Student: What is the target, and where does the binder sit on it?

Tutor: It is a DUF1573 domain-containing protein from Aureispira, and the sequence may cover just one domain. The binder, a nanobody, is modelled against a patch of strands and an adjoining loop.

Student: These are the starting sequences, each numbered sequentially, with no antibody numbering scheme.

Target: MKLLFFLCVLSFSFSSAAQTIELAEMDINDAGYTLLDFGVIKAKKTTKRELILINTGDKDLIISSLEEGCHCTSIKIQKKVIKPNQRIKIVLKWRPINDSEFNSSVMIHSNASNYPQLWIQIEGNVEEG

Nanobody: QVQLVESGGGLVQAGGSLRLSCAASERISSLRALGWFRQAPGKEREFVAAILSRSGFTDYADSVKGRFTISRDNNKNTISLQMNSLKPEDTAVYYCAASSTTKRMRTPGAYDHWGQGTQVTVSS

Co-folded model of the target and the binder:
């Protein structure tokens, strides 16, 4: 008498944190640091990048503040309360002064459980205009 | 081949302070991440603090945040760890480490170069 083999498919459910922050198509390191490379740009000219911020959690993501590391950078966001799975645009502008690399950065402060302080480092190959 | 040498360890009373230094054989600005890790007897090596060499971005383990400060001095080619309000549980061998990547700055396995360690002992 042969026993039937039952295939047990175990589904693993991962509980996500209540609210989590991600950036589309960008890797954020284990400390909440990411690098945005503007490539080759001209000194004393403003260059723009648009990023997509995603609430990957199941509760509202609330942005408490945005911080620019220097007057050479600006960050703007469409709204500060981001519903679960909602994607919103961030606009970054950068106007480097000279060809020297520099610590241009922006920081996003939020109630995110994964990266409550998300650091975006801005770099590029700055050429004299 | 990067060589890292720690100094500044010793015996200190609880509540006291120590400053660790790590001298590098190459320019620290050419490394991507520099960190301090520690290992107590019978425990695994754990993350303490790290600094990214170009940006100056810093990160700390929760257990030391607000008490320890990592810094760099490109002219002396060193990184330092200022340790204030020391507790007996801070007793460990402290290691300086360097990595060619910024992706896993809290993870010992991401660090390619290690110092020999300096003992810190905090008495109650």
């Amino acid at each position: 008498m042969k026993l039937l083999f039952f295939l047990c498919v175990l589904s693993f459910s991962f509980s996500s944190a209540a609210q989590t922050i991600e950036l589309a198509e960008m890797d954020i390191n284990d400390a909440g640091y990411t690098l945005l490379d503007f490539g080759v740009i001209k000194a004393k000219k403003t260059t723009k990048r648009e990023l997509i911020l995603i609430n990957t959690g199941d509760k509202d993501l609330i942005i408490s503040s945005l911080e620019e590391g220097c007057h050479c950078t600006s960050i703007k966001i469409q709204k500060k309360v981001i519903k679960p799975n909602q994607r919103i645009k961030i606009v970054l502008k950068w106007r480097p002064i000279n060809d020297s690399e520099f610590n241009s950065s922006v920081m996003i402060h939020s109630n995110a459980s994964n990266y409550p302080q998300l650091w975006i480092q801005i770099e590029g190959n700055v050429e004299e205009g | 081949q990067v060589q890292l040498v720690e100094s500044g360890g010793g015996l200190v009373q609880a509540g006291g302070s120590l400053r660790l230094s790590c001298a590098a054989s190459e320019r620290i600005s050419s490394l991507r991440a520099l960190g301090w890790f520690r290992q107590a007897p019978g425990k695994e090596r754990e993350f303490v603090a790290a600094i990214l060499s170009r940006s100056g971005f810093t990160d700390y383990a929760d257990s030391v945040k607000g008490r320890f400060t990592i810094s760099r001095d490109n002219n002396k080619n060193t990184i330092s760890l200022q340790m204030n309000s020391l507790k007996p549980e801070d007793t460990a061998v402290y290691y300086c480490a360097a990595s060619s990547t910024t992706k896993r700055m809290r993870t010992p396995g991401a660090y390619d170069h290690w110092g020999q360690g300096t003992q810190v002992t905090v008495s109650s």

Which residues form the site?

Tutor: The target's loop supplies Asn29, Asp30 and Ala31, and its strands supply Tyr33, Leu35, Glu101, Asn103, Trp119, Gln121 and Glu123. All structures and binding effects here are computed, and none is measured. Each design is compared with the incumbent, the best one so far.

Student: What does p.Leu52Val do, in the nanobody's CDR2?

Tutor: It ranks better than the starting design and becomes the incumbent. Like leucine, valine rests against the target's Tyr33, and the binder's Thr102 now reaches that ring too. The shorter side chain may keep the hydrophobic contact while letting CDR3 settle closer.

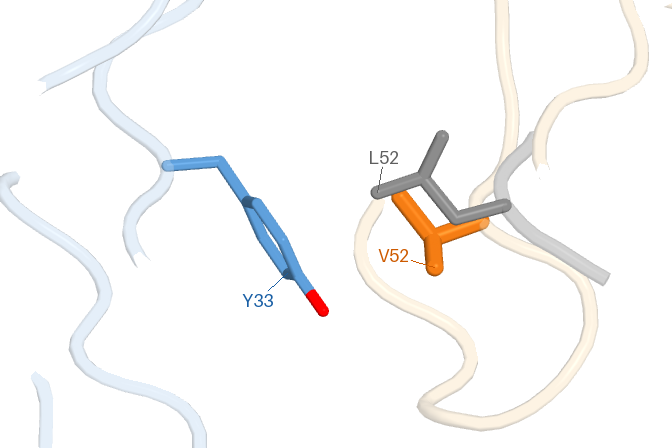
Close-up of p.Leu52Val by the target's Tyr33, with the old side chain gray, the new one orange and target residues blue. These views use one predicted model apiece and draw its polar contacts as dashes; the text counts only contacts that most of the models share.

Student: And p.Met105Phe, in CDR3?

Tutor: That scores far below the incumbent. Met105 makes a backbone hydrogen bond to the target's Asp30, whereas the variant cannot be placed reliably on the target. A rigid ring may be hard to accommodate in this design, but there are no dependable contacts to confirm that.

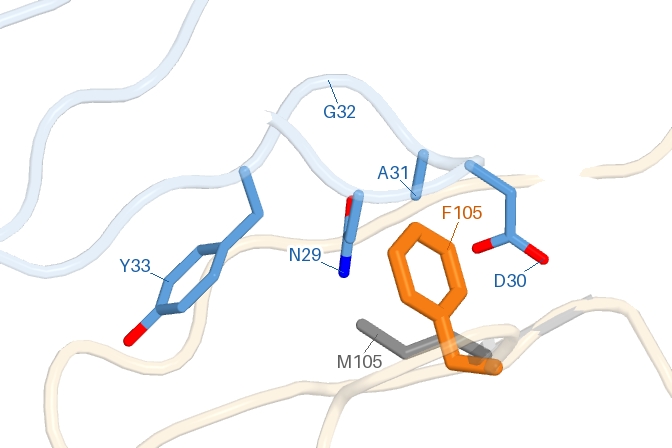
Close-up of p.Met105Phe laid onto the earlier design's pose, with target residues Asn29 to Tyr33.

Student: What about p.Ser55Gly, in CDR2?

Tutor: It ranks far better, so Gly55 is carried forward with Val52. Serine lies against the target's Gln121, while glycine only grazes Gln121 and Asn103. Meanwhile the binder's Thr107 recovers a hydrogen bond to Asp30 that it had in the starting design. Removing the side chain may relieve crowding, or allow a backbone turn that seats the binder better.

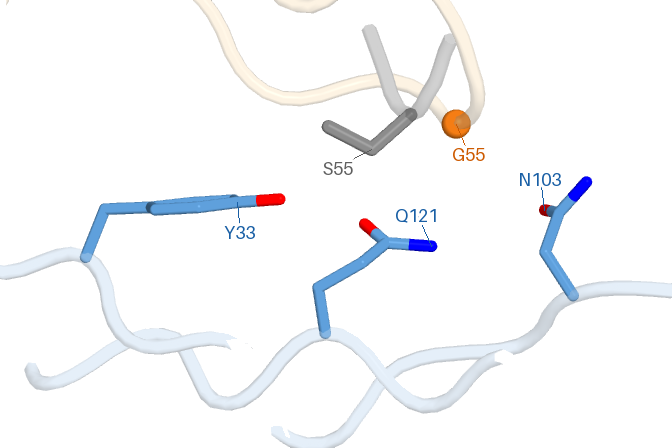
Close-up of p.Ser55Gly with the target's Tyr33, Asn103 and Gln121.

Student: How does p.Phe57Ile fare in the same loop?

Tutor: It ranks far worse. Phe57 spans the target's Ala31, Tyr33 and Trp119, and with isoleucine the binder's placement becomes uncertain. Both residues are hydrophobic, so this patch probably needs the breadth of a flat aromatic ring.

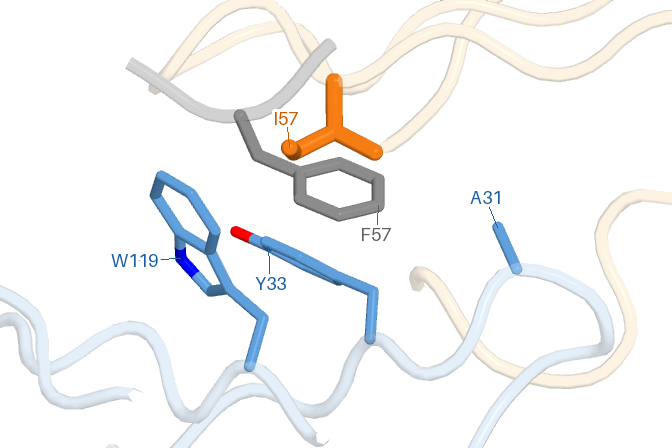
Close-up of p.Phe57Ile with the target's Ala31, Tyr33 and Trp119.

Student: What happens with p.Val52Leu, restoring the original residue?

Tutor: The design scores far below the incumbent. Valine's contact with the target's Tyr33 gives way to a complex with no trustworthy arrangement. Leucine does touch Tyr33 in the starting design, which has Ser55, so its extra length seems harder to tolerate alongside Gly55.

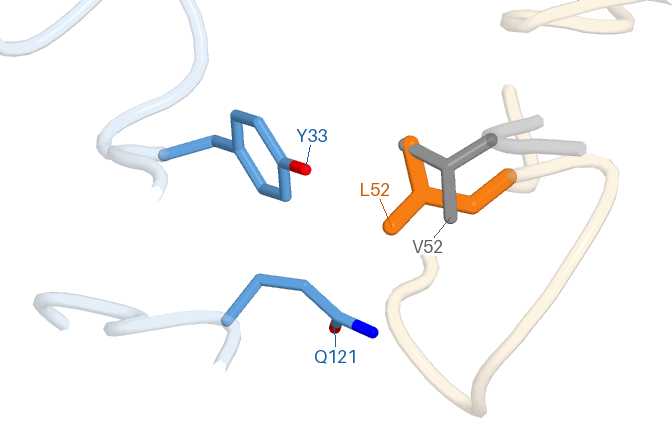
Close-up of p.Val52Leu with the target's Tyr33 and Gln121.

Student: And p.Met105Gln?

Tutor: This ranks far worse. No reliable docking emerges, so the backbone hydrogen bond to the target's Asp30 can no longer be assigned. Glutamine is about as long as methionine but ends in a polar amide, which suggests that this spot prefers a nonpolar side chain.

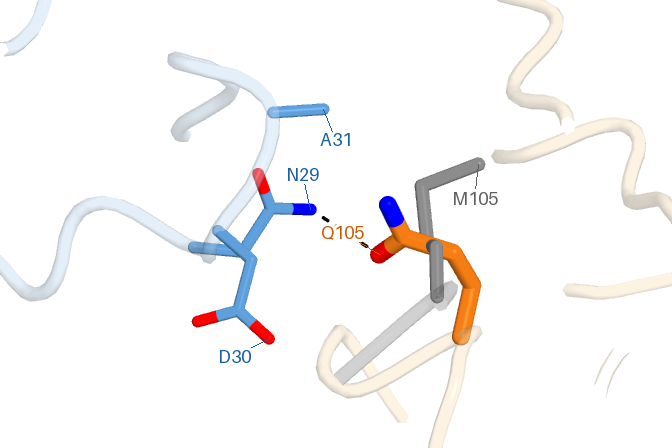
Close-up of p.Met105Gln with the target's Asn29, Asp30 and Ala31.

Student: Where does p.Gly55Thr land?

Tutor: Far below the incumbent. Threonine presses against the target's Gln121, which glycine only brushes, so a fuller contact need not be a better one. Its branched side chain may hold the loop away from the strands or restrict the backbone.

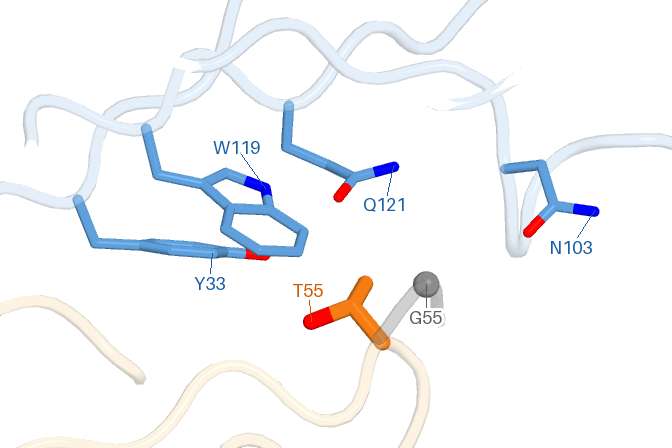
Close-up of p.Gly55Thr with the target's Tyr33, Asn103, Trp119 and Gln121.

Student: And p.Gly55Leu?

Tutor: It also ranks far worse. In place of glycine's light touch on the target's Asn103 and Gln121, there is no convincing bound arrangement. Serine, threonine and leucine all trail glycine, so the likely problem is having a side chain here at all, polar or not.

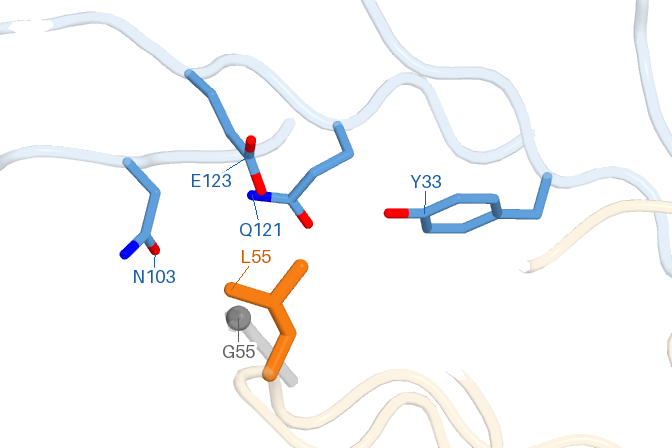
Close-up of p.Gly55Leu with the target's Tyr33, Asn103, Gln121 and Glu123.

Student: What does p.Val52Ala do?

Tutor: It scores about level with the incumbent, and Val52 stays. Alanine hardly reaches the target's Tyr33, but the binder's Met105 now meets the ring, perhaps making up the loss. Position 52 appears to tolerate shrinking more readily than lengthening.

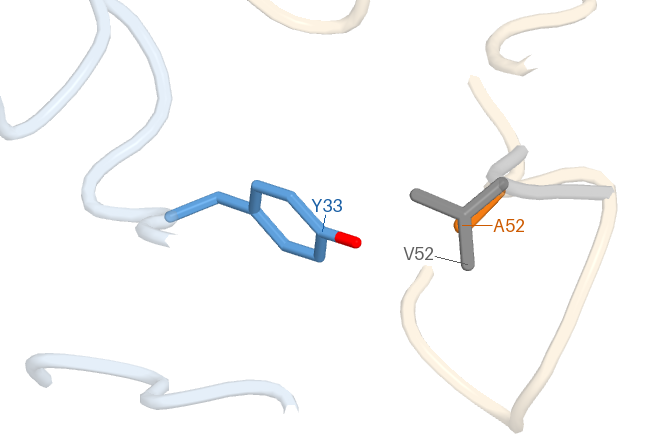
Close-up of p.Val52Ala with the target's Tyr33.

Student: How about p.Thr102Leu, in CDR3?

Tutor: That ranks worse. Threonine and leucine both make a backbone hydrogen bond to the target's Asn29 and lean on Tyr33, so the contacts do not explain the drop. Threonine's smaller size or its hydroxyl may suit this partly polar spot.

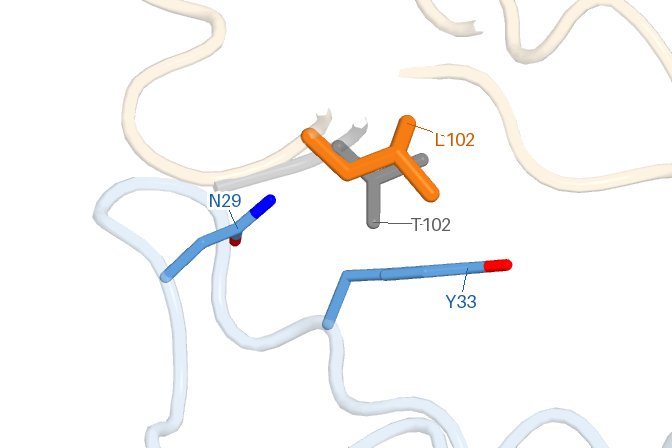
Close-up of p.Thr102Leu with the target's Asn29 and Tyr33.

Student: What comes of p.Phe57Gly?

Tutor: It scores far below the incumbent. The ring's contacts with the target's Ala31, Tyr33 and Trp119 disappear, glycine finds no lasting partner, and the nanobody adopts a different pose. Together with the isoleucine result, this suggests that Phe57 anchors the binder.

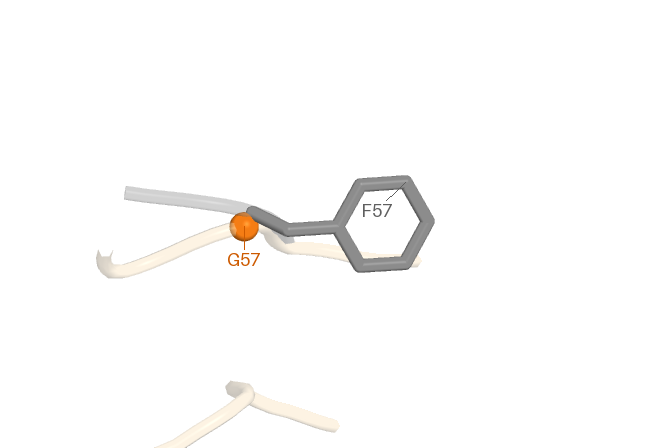
Close-up of p.Phe57Gly, with the earlier binder laid onto the variant's pose and no target residues drawn.

Student: And p.Arg54Leu, in CDR2?

Tutor: The ranking is essentially unchanged, and the incumbent stands. Arg54 forms a salt bridge with the target's Glu123 in the starting design, but in the incumbent it only skims Asn103, Gln121 and Glu123. Leucine instead lies against the target's Phe102. Trading marginal polar contacts for a hydrophobic one seems to be an even exchange.

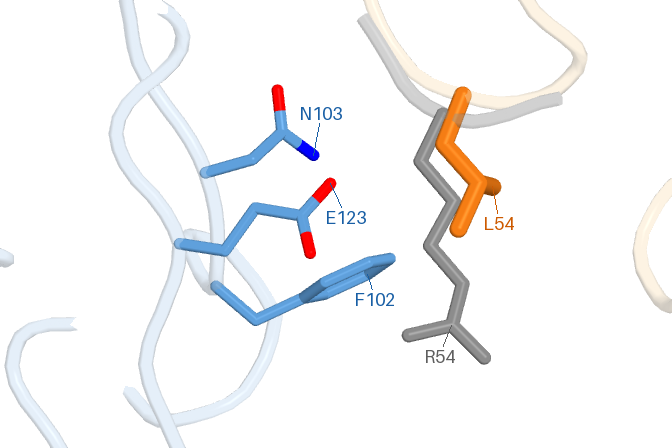
Close-up of p.Arg54Leu with the target's Phe102, Asn103 and Glu123.

Student: What about p.Arg106Phe, in CDR3?

Tutor: It ranks far worse. Phenylalanine keeps arginine's backbone hydrogen bond and close contact with the target's Asp30, and adds a contact with Ala31, but the binder's Thr107 loses its hydrogen bond to Asp30. That loss may contribute, as may removing a positive charge beside an acidic residue.

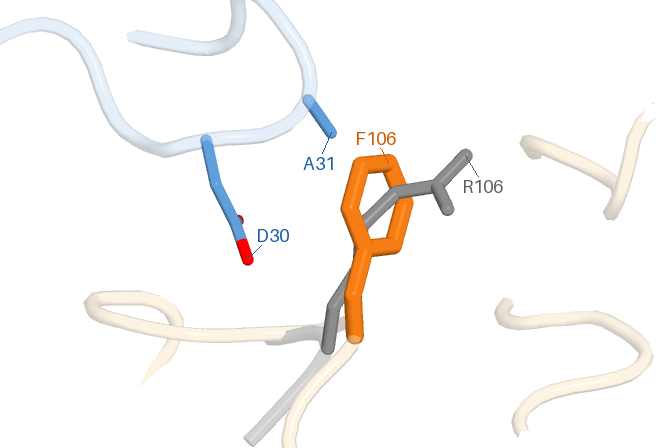
Close-up of p.Arg106Phe with the target's Asp30 and Ala31.

Student: How does p.Met105Ile compare?

Tutor: It scores below the incumbent. The backbone hydrogen bond to the target's Asp30 survives and isoleucine adds a contact with Ala31, so no lost contact accounts for this. Branching next to the backbone may fit poorly, in which case being nonpolar is not enough.

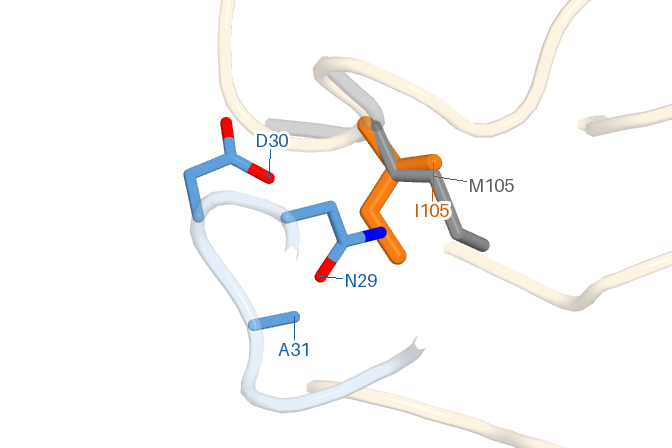
Close-up of p.Met105Ile with the target's Asn29, Asp30 and Ala31.

Student: And p.Thr102Ile?

Tutor: This ranks worse, although the backbone hydrogen bond to the target's Asn29 and the contact with Tyr33 both remain. Isoleucine branches as threonine does, so branching alone cannot be what matters. As with leucine, added bulk or the missing hydroxyl is a plausible cause.

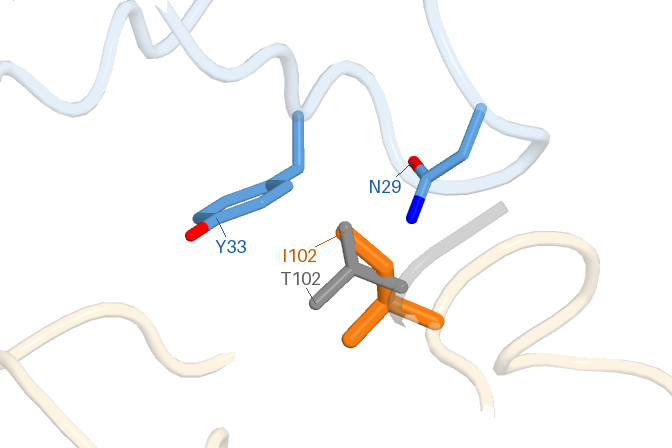
Close-up of p.Thr102Ile with the target's Asn29 and Tyr33.

Student: What does p.Arg32Ile do, over in CDR1?

Tutor: It scores below the incumbent. The binder's Arg32 forms a salt bridge with the target's Glu123, whereas isoleucine, shorter and uncharged, keeps no consistent contact with the target. Losing that charge pair is the likely cost.

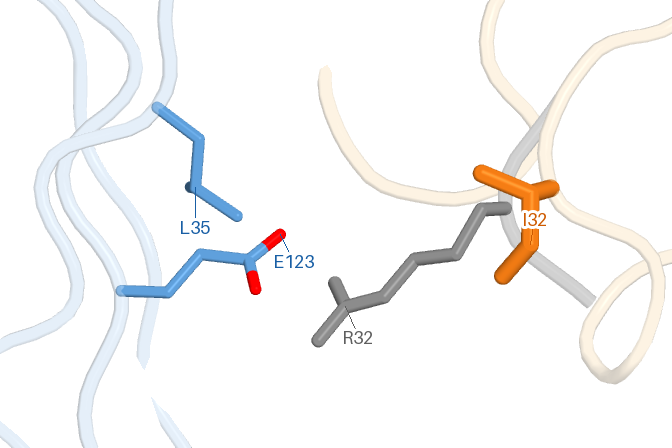
Close-up of p.Arg32Ile with the target's Leu35 and Glu123.

Student: And p.Asp59Phe, in CDR2?

Tutor: That design ranks far worse. Asp59 sits against the target's Ala31, and with phenylalanine the position of the binder is in doubt. The ring may be too large for a place so near the target's loop, though size and charge change together here.

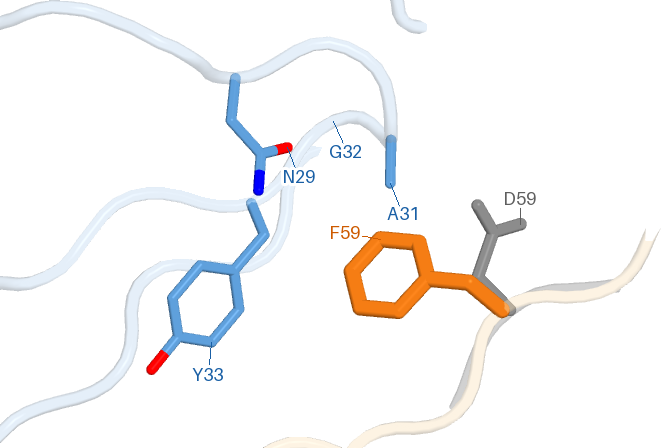
Close-up of p.Asp59Phe laid onto the earlier design's pose, with the target's Asn29, Ala31, Gly32 and Tyr33.

Student: What does p.Met105Phe do in the present incumbent?

Tutor: It ranks better and is carried forward. Phenylalanine keeps methionine's backbone hydrogen bond to the target's Asp30 and spreads across Asn29, Ala31 and Tyr33. The binder's Arg104 gains a contact with Asp30, while Thr107 loses its hydrogen bond there, so that bond is dispensable in this design.

The same substitution scores far below its parent when position 55 is serine, and that residue is the only difference between the two backgrounds. Gly55 may let the binder sit in a way that accommodates the ring.

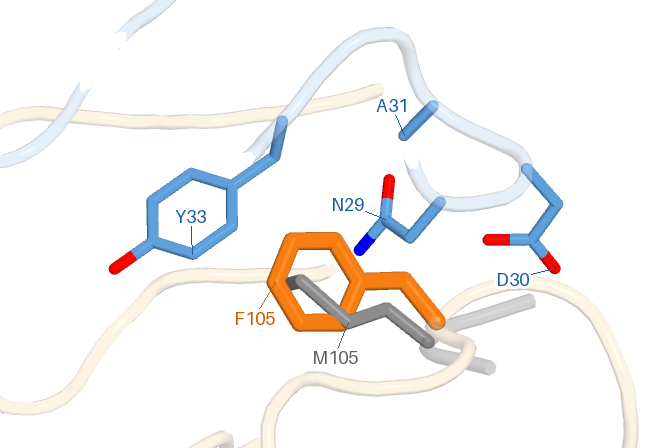
Close-up of p.Met105Phe with the target's Asn29, Asp30, Ala31 and Tyr33.

Student: Which design is best overall?

Tutor: The one carrying p.Leu52Val/p.Ser55Gly/p.Met105Phe. It ranks far better than the start, and its interface is predicted with confidence.

Its sequence is: QVQLVESGGGLVQAGGSLRLSCAASERISSLRALGWFRQAPGKEREFVAAIVSRGGFTDYADSVKGRFTISRDNNKNTISLQMNSLKPEDTAVYYCAASSTTKRFRTPGAYDHWGQGTQVTVSS

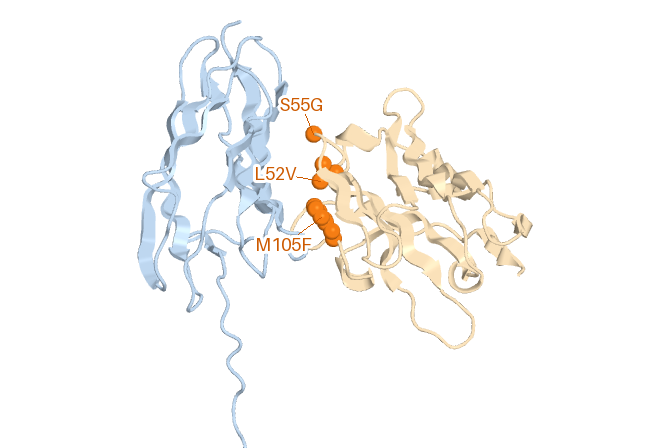
The whole final complex, with the target pale blue, the binder pale orange and the side chains that differ from the start as orange spheres.

Student: What does this target want from a binder?

Tutor: The predictions favor aromatic cover for the target's Ala31 and Tyr33. The binder's Phe57 provides it while also reaching Trp119, and Phe105 adds to it when position 55 is glycine. Beside them, a compact valine or alanine suits position 52.

They also favor polar contacts around that core. The target's Asn29 and Asp30 are held by backbone hydrogen bonds from the binder's positions 102, 105 and 106, where side chains still matter: threonine is preferred at 102 and arginine at 106. The binder's Arg32 supplies a positive partner for the target's Glu123, and Asp59 is best kept beside Ala31. Position 54 accepts arginine or leucine.

On the binder, the predictions argue against a side chain at 55, leucine at 52, losing the ring at 57, glutamine or isoleucine at 105, and hydrophobic replacements of the kinds tried at 32, 59, 102 and 106. They favor judging each substitution in its current background, since a change in one loop can reverse what suits another.